The target is a metallopeptidase domain-containing protein from the TACK group.

Target sequence: METLIMEESFIEKLERCNGYGEIFDLVKKAVKKALGLHRVGLLLYLENLPPHIGAYHQLGSNGIVLNKLLINLMNKSLISKTDFNSLIFSLLLHEYLHSLGFISEEEVRRLVYEISLKTFGEDHPAVKMALRPPALNLPAPLPRELLNHEIEIVRDFEKIEHPYIA

Starting minibinder: DPTLRKAQRVFQRYIDEFLAAADDLLRNGGDPEEARRMRSSAARFARLASGPHHFVFFPEPND

Predicted starting complex, target first:
């Protein structure tokens, strides 16, 4: 019987990810595999938003925004690395699909679920989050972080490997 | 669009609460600069709710 050479699974790759750029590389690979689509030139920002909002993308822009308040809440709650990376994967996948031109929210939510399912299998946290994002306990009626409008740019999210020469 | 209406409801709740908090702060002799920041946050959320944005939402714990 021939020995199968097994590639590292997306599950194992996600577990090894440290930071948003590595997780986003996996998002792009999952979408390329599932849909044959790809793009570059995206920037990632962190901004304090109401806790019910995980992320957003402005139509026609090159930016994805993650909720800084949400990320800080997750870090304080001592969630597992798997759950944190799965959440970031799910949020980035959703907004990446919008950046590829999928405008319908219903269609994007369906694609997030289907791609996550094919990528990780039905029992993985990323698939569960695509179906039902975790409920969050609000720290206060009006979190003071919402008074802070500072937008943080995430370094090394996506790099241009072939700089243009004028 | 059900997602746009949800975004508007979430943001409107925070808009209303920040505007009410700013008014209350000023009535009680509080810091006018803090009231200005509360009104600036309300204005920021109004722009986000009305812009061409796609949002991902989380359920509230007490839904």

Nothing here is measured: every structure and every effect on binding is a computed prediction.

## Trial 1: Tyr14 and His54

We begin by changing the binder's Tyr14 to Arg and His54 to Ser, a pair predicted to weaken binding. In the first helix, Tyr14 lies against the target's Pro50, His52, Leu142 and Leu146, whereas Arg keeps only Pro50. On the binder's strand, Ser54 gains hydrogen bonds to target His57 and Glu95 but gives up Leu59 and Ile103. Lost nonpolar packing is a likely cause, though we cannot divide the blame. The starting design remains our reference, the best so far.

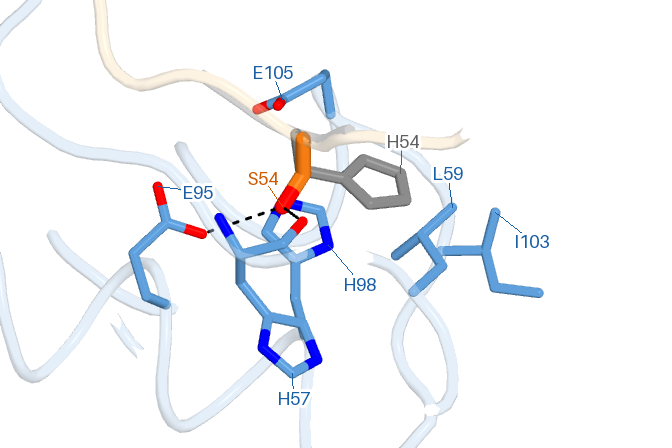
His54 to Ser, with the old side chain in gray, the new in orange, and target residues including His57, Glu95 and His98 in blue. Throughout, dashed lines are the polar contacts of just the one model drawn; a bond that most other predictions lack is treated as absent in the text.

## Trial 2: Met38 and Pro52

Next come Met38 to Arg and Pro52 to Thr, and predicted binding hardly moves. In the second helix, Arg38 still touches target Leu147, although its positive charge sits near target Arg144. In the loop, Thr52 keeps the backbone hydrogen bond to target Leu59, which needs no particular side chain. We leave both substitutions behind.

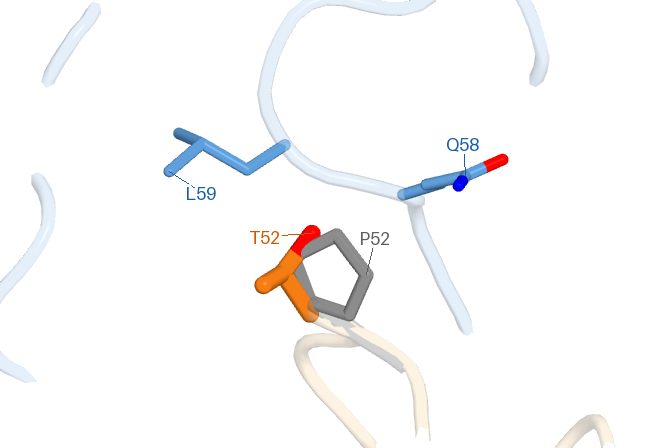
Pro52 to Thr, beside the target's Gln58 and Leu59.

## Trial 3: Arg44 and His53

What about Arg44 to Leu with His53 to Asn? The prediction is essentially level, so the reference stands. Asn53 covers target Tyr56 and Gln58 as His does. Leu44, in the second helix, stays against target His149 but loses the salt bridge to Glu47 and hydrogen bonds to the Asn48 and Leu146 backbones. These polar links may be worth little overall, perhaps because water competes for them.

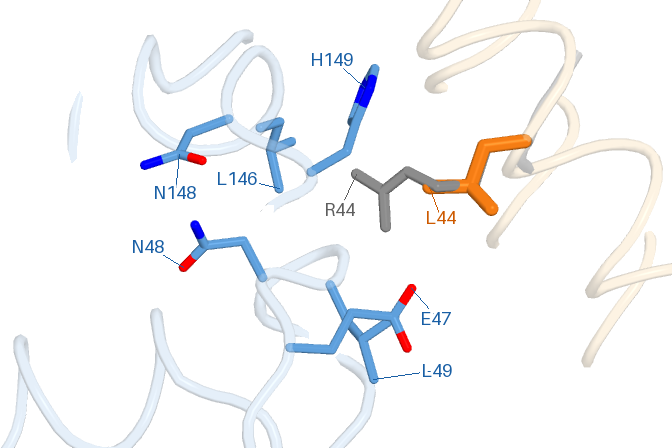
Arg44 to Leu, near the target's Glu47, Asn48, Leu146 and His149.

## Trial 4: Val56

On the strand, Val56 to Asp is predicted to strengthen binding. The backbone stays paired with target Gly54 and Ala55, and the side chain stays against His94, while contact with Leu91 gives way to a hydrogen bond with His98. That bond may help, but Asp also sits near the negative charges of target Glu95 and Glu105, so the contacts explain the gain only partly. Asp56 enters the reference.

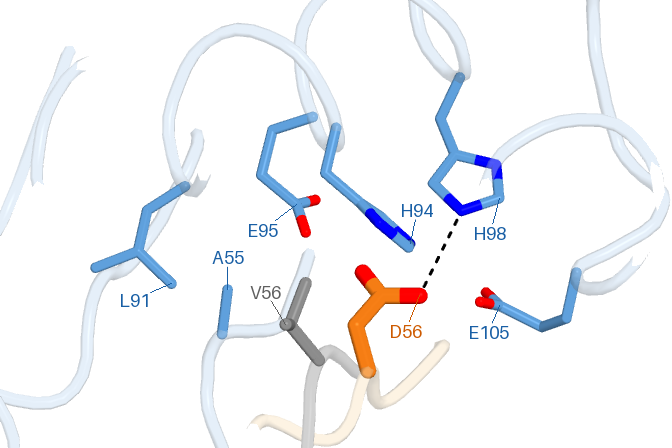
Val56 to Asp, among the target's Leu91, His94, Glu95, His98 and Glu105.

## Trial 5: Glu17 and Phe57

Now we take Glu17 to Arg and Phe57 to Val, which together are predicted to strengthen binding. From the first helix, Arg17 keeps contact with target Leu142 and donates a hydrogen bond to the Pro141 backbone, something a charged Glu cannot do. On the strand, Val57 only grazes target His52 and Ile53, where Phe rests against both. Meanwhile, binder Asp56 picks up target Leu91, so the strand may settle differently. Either substitution could be responsible, and we carry both forward.

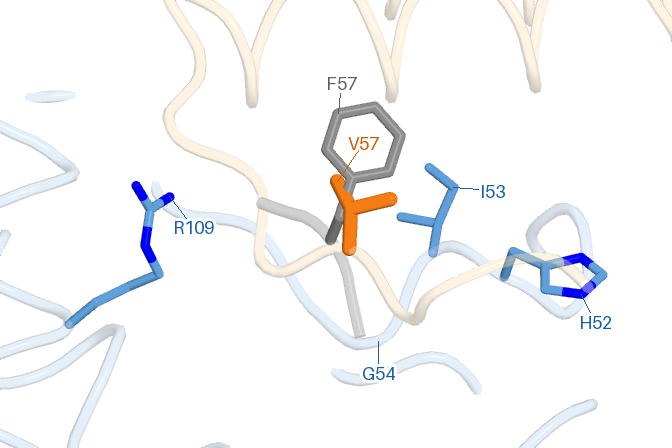
Phe57 to Val, next to the target's His52, Ile53 and Gly54.

## Trial 6: His54 and Asp56

Changing His54 to Lys and Asp56 to Phe is predicted to strengthen binding. Both strand positions keep their backbone pairing. Lys54 still lies along target Leu59 and His98, and now hydrogen bonds to the Ile103 backbone. Phe56 meets target Leu91 and His94, extends to Pro133, and replaces the charge conflict at Glu95 with a hydrogen bond from its own backbone. An uncharged ring plausibly suits this partly nonpolar site, though Lys may contribute too. Both join the reference.

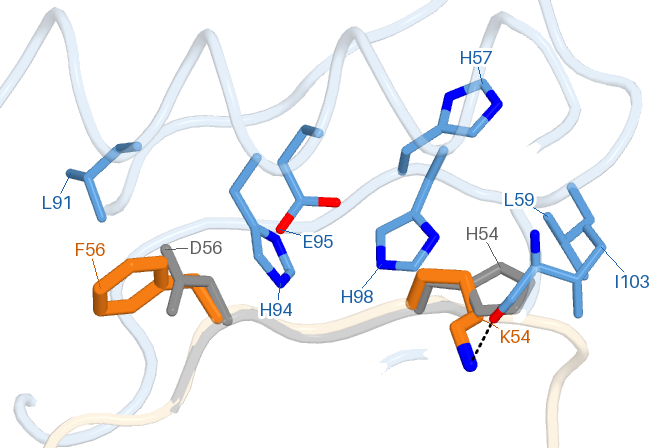
Asp56 to Phe and His54 to Lys, with the target's Leu59, Leu91, His94, Glu95, His98 and Ile103.

## Trial 7: Glu34

Glu34 to Asp, in the second helix, makes no appreciable difference to predicted binding. Glu forms a salt bridge with target Arg144, while the shorter Asp has no lasting contact with the target. The bridge therefore seems dispensable, but with nothing gained, Glu stays.

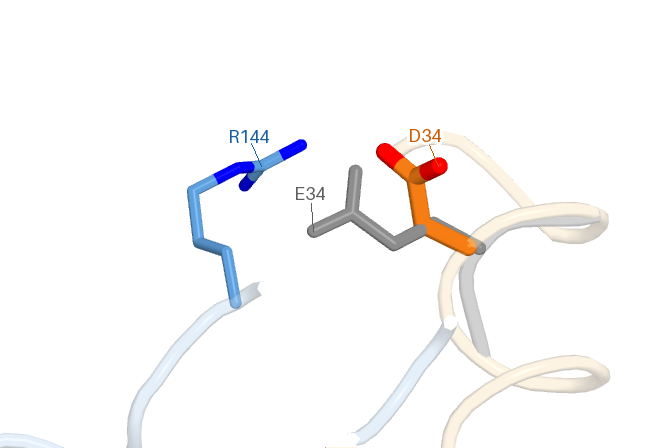
Glu34 to Asp, opposite the target's Arg144.

## Trial 8: Phe11 and Pro61

Here the substitutions are Phe11 to Trp and Pro61 to Leu, and they are predicted to weaken binding. Trp11, in the first helix, retains target Pro50 and Ile53. In the binder's tail, Leu61 keeps target Asn137, shifts its packing from Leu136 to Ala135, and pairs with the Leu136 backbone. Elsewhere, binder Arg44 loses its hydrogen bonds to the target backbone, but trial 3 tolerates that loss. The contacts offer no clear explanation, and neither substitution is kept.

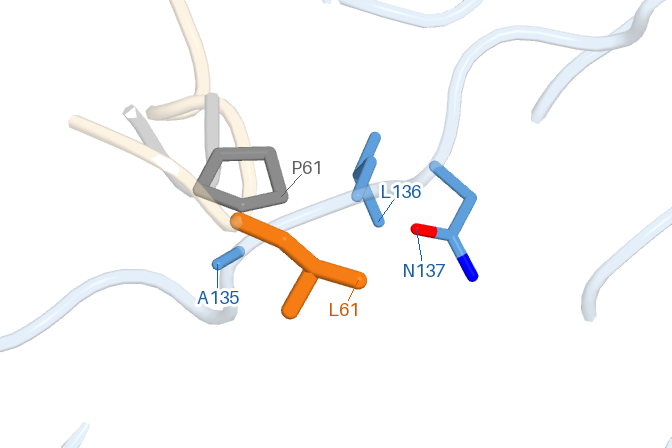
Pro61 to Leu, alongside the target's Ala135, Leu136 and Asn137.

## Trial 9: Phe18 and Phe58

Consider Phe18 to Val with Phe58 to Asp. This pair is predicted to weaken binding greatly. Just past the strand, Phe58 nestles among the target's Leu70, Leu87, Leu91, Pro134 and Leu136. Asp loses all of these and holds only target His52. In the first helix, Val18 keeps target Leu142 but falls short of Leu146 and Leu147. Hydrophobic packing disappears at both sites, which probably explains the large drop, although we cannot say which matters more. Both rings stay in the reference.

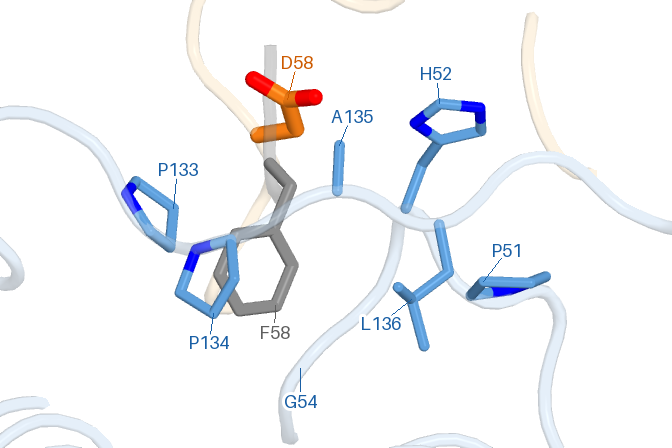
Phe58 to Asp, with the target's His52, Gly54, Pro134 and Leu136.

## Trial 10: Ser40 and His53

With Ser40 to Leu and His53 to Asn, binding is predicted to stay much the same. In the second helix, Leu40 rests on target His149, which Ser only brushes, and Asn53 again preserves contact with target Tyr56 and Gln58. An added contact evidently need not bring a benefit, and the reference is unchanged.

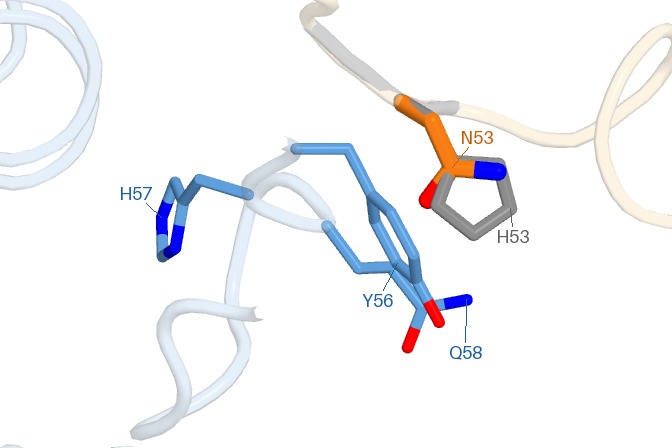
His53 to Asn, by the target's Tyr56, His57 and Gln58.

## Trial 11: Ala21

In the first helix, Ala21 to Ile comes out about even in predicted binding. Either side chain only skims target Leu142, so the extra bulk seems to find little surface to bury. We keep Ala.

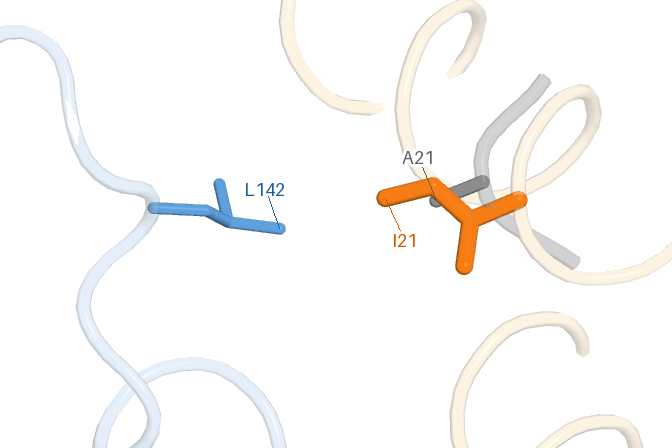
Ala21 to Ile, near the target's Leu142.

## Trial 12: Arg37

Moving to the second helix, we have Arg37 to Gln, with no real predicted effect on binding. Arg makes glancing contact with target Leu147 and His149, and Gln with Leu147 alone. This position appears peripheral, and Arg remains.

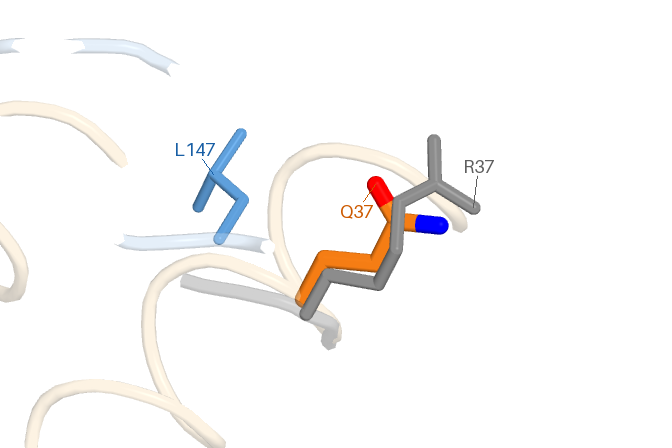
Arg37 to Gln, close to the target's Leu147.

## Trial 13: Phe18

How does Phe18 to Tyr fare? It is predicted to leave binding about where it is. The ring still covers target Leu142, Leu146 and Leu147, and the new hydroxyl hydrogen bonds to the Pro143 backbone. That bond may simply repay the cost of taking the hydroxyl out of water. The reference keeps Phe.

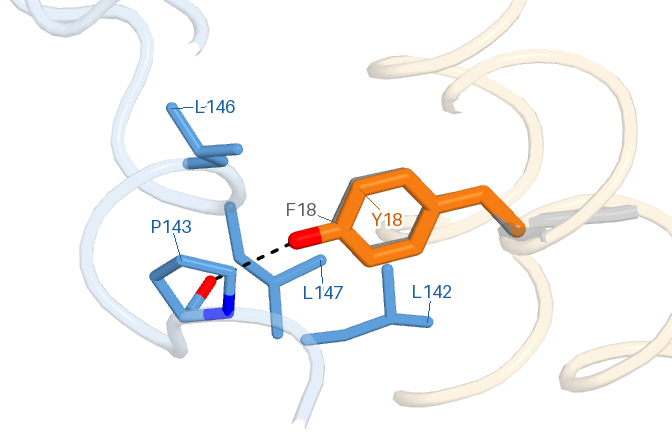
Phe18 to Tyr, among the target's Leu142, Pro143, Leu146 and Leu147.

## Trial 14: Arg17 and Phe56

Arg17 to Val together with Phe56 to Ser is predicted to weaken binding. Val17 cannot make the hydrogen bond that Arg now gives to the backbone of target Ala140, and it scarcely reaches Leu142. Ser56 hydrogen bonds to target His94 and Glu95 but loses Leu91 and Pro133. The new bonds apparently fail to offset the combined losses, and we take neither substitution.

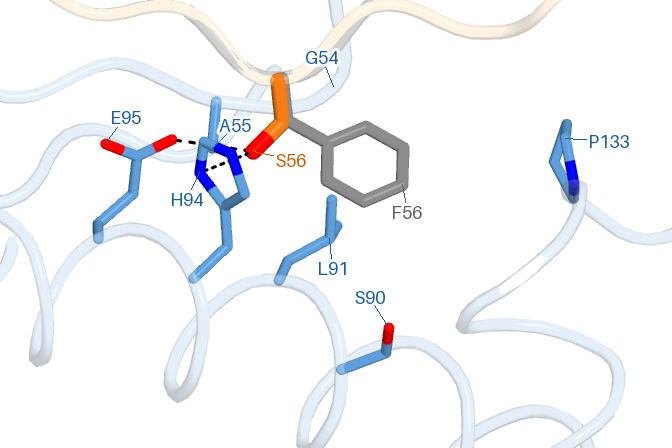
Phe56 to Ser, with the target's Ala55, Leu91, His94, Glu95 and Pro133.

## Trial 15: Ser41 and Phe56

When we change Ser41 to Thr and Phe56 to Tyr, predicted binding holds steady. In the second helix, Thr41 keeps the hydrogen bond to target His149 and trades the one to the Leu146 backbone for packing. Tyr56 reproduces the contacts of Phe with target Leu91, His94 and Pro133, suggesting room for either ring. The reference stands.

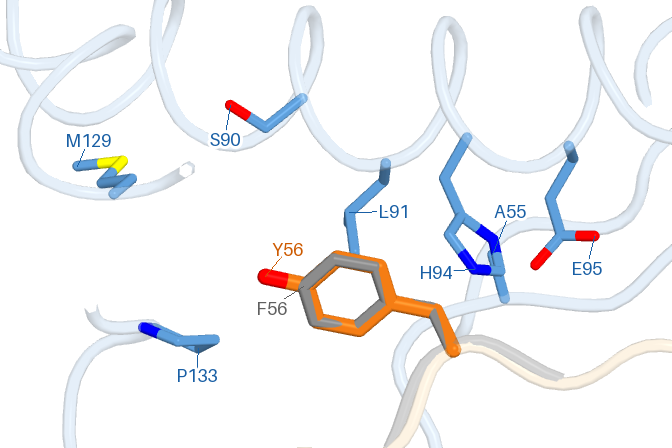
Phe56 to Tyr, surrounded by the target's Ser90, Leu91, His94, Met129 and Pro133.

## Trial 16: Phe56

On its own, Phe56 to Gln is predicted to weaken binding. Gln keeps the backbone pairing, touches target Leu91 and His94, and hydrogen bonds to Glu95, but it loses Pro133. Binder Phe55 and Pro59 also let go of target Ile53 and Pro134, respectively. With position 56 isolated, we can infer that a broad ring fills this site better than a flexible amide. Polarity alone is unlikely to be the reason, since Asp outperforms Val here. Phe stays.

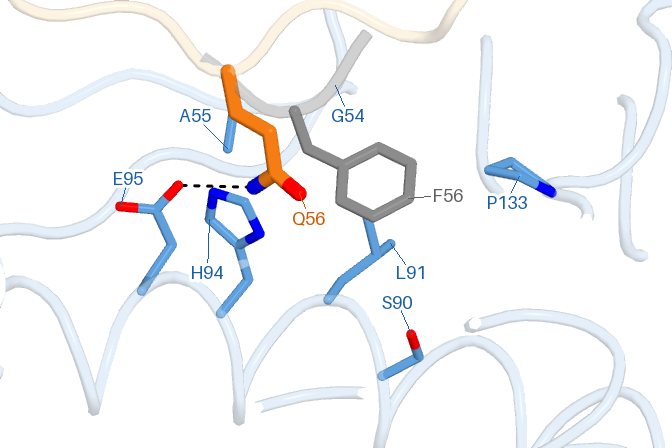
Phe56 to Gln, beside the target's Ala55, Leu91, His94, Glu95 and Pro133.

## What this target asks of a binder

The best design overall is the reference from trial 6, predicted to bind far more strongly than the start. It carries Glu17 to Arg, His54 to Lys, Val56 to Phe and Phe57 to Val.

Final sequence: DPTLRKAQRVFQRYIDRFLAAADDLLRNGGDPEEARRMRSSAARFARLASGPHKFFVFPEPND

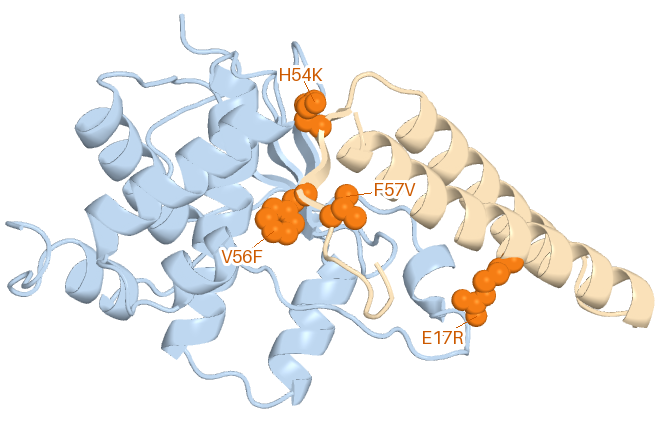
The final complex, with the target in pale blue, the binder in pale orange, and side chains that differ from the start as orange spheres.

So what do the predictions favor? First, a binder strand whose backbone pairs along the target from His52 to Leu59. Position 56 does best with Phe or Tyr against target Leu91, His94 and Pro133, while Phe58 occupies the neighboring leucine-rich pocket. Lys54 and Val57 belong to the favored strand, though neither is tested alone.

Second, they favor helices that cover the target's nonpolar surface around Pro50, Leu142, Leu146 and Leu147. The binder does this with aromatic side chains at 11, 14 and 18, where Tyr18 serves as well as Phe. Arg17 adds a long hydrogen bond donor that reaches the target backbone, though its own share is unresolved.

The predictions are largely indifferent to the substitutions tried at binder positions 21, 34, 37, 38, 40, 41, 44, 52 and 53, even when salt bridges disappear. They disfavor Gln56, and the pairs Arg14 with Ser54, Trp11 with Leu61, Val17 with Ser56 and, above all, Val18 with Asp58. The main thing to avoid is giving up the aromatic packing at 14, 18, 56 and 58, even in exchange for new hydrogen bonds.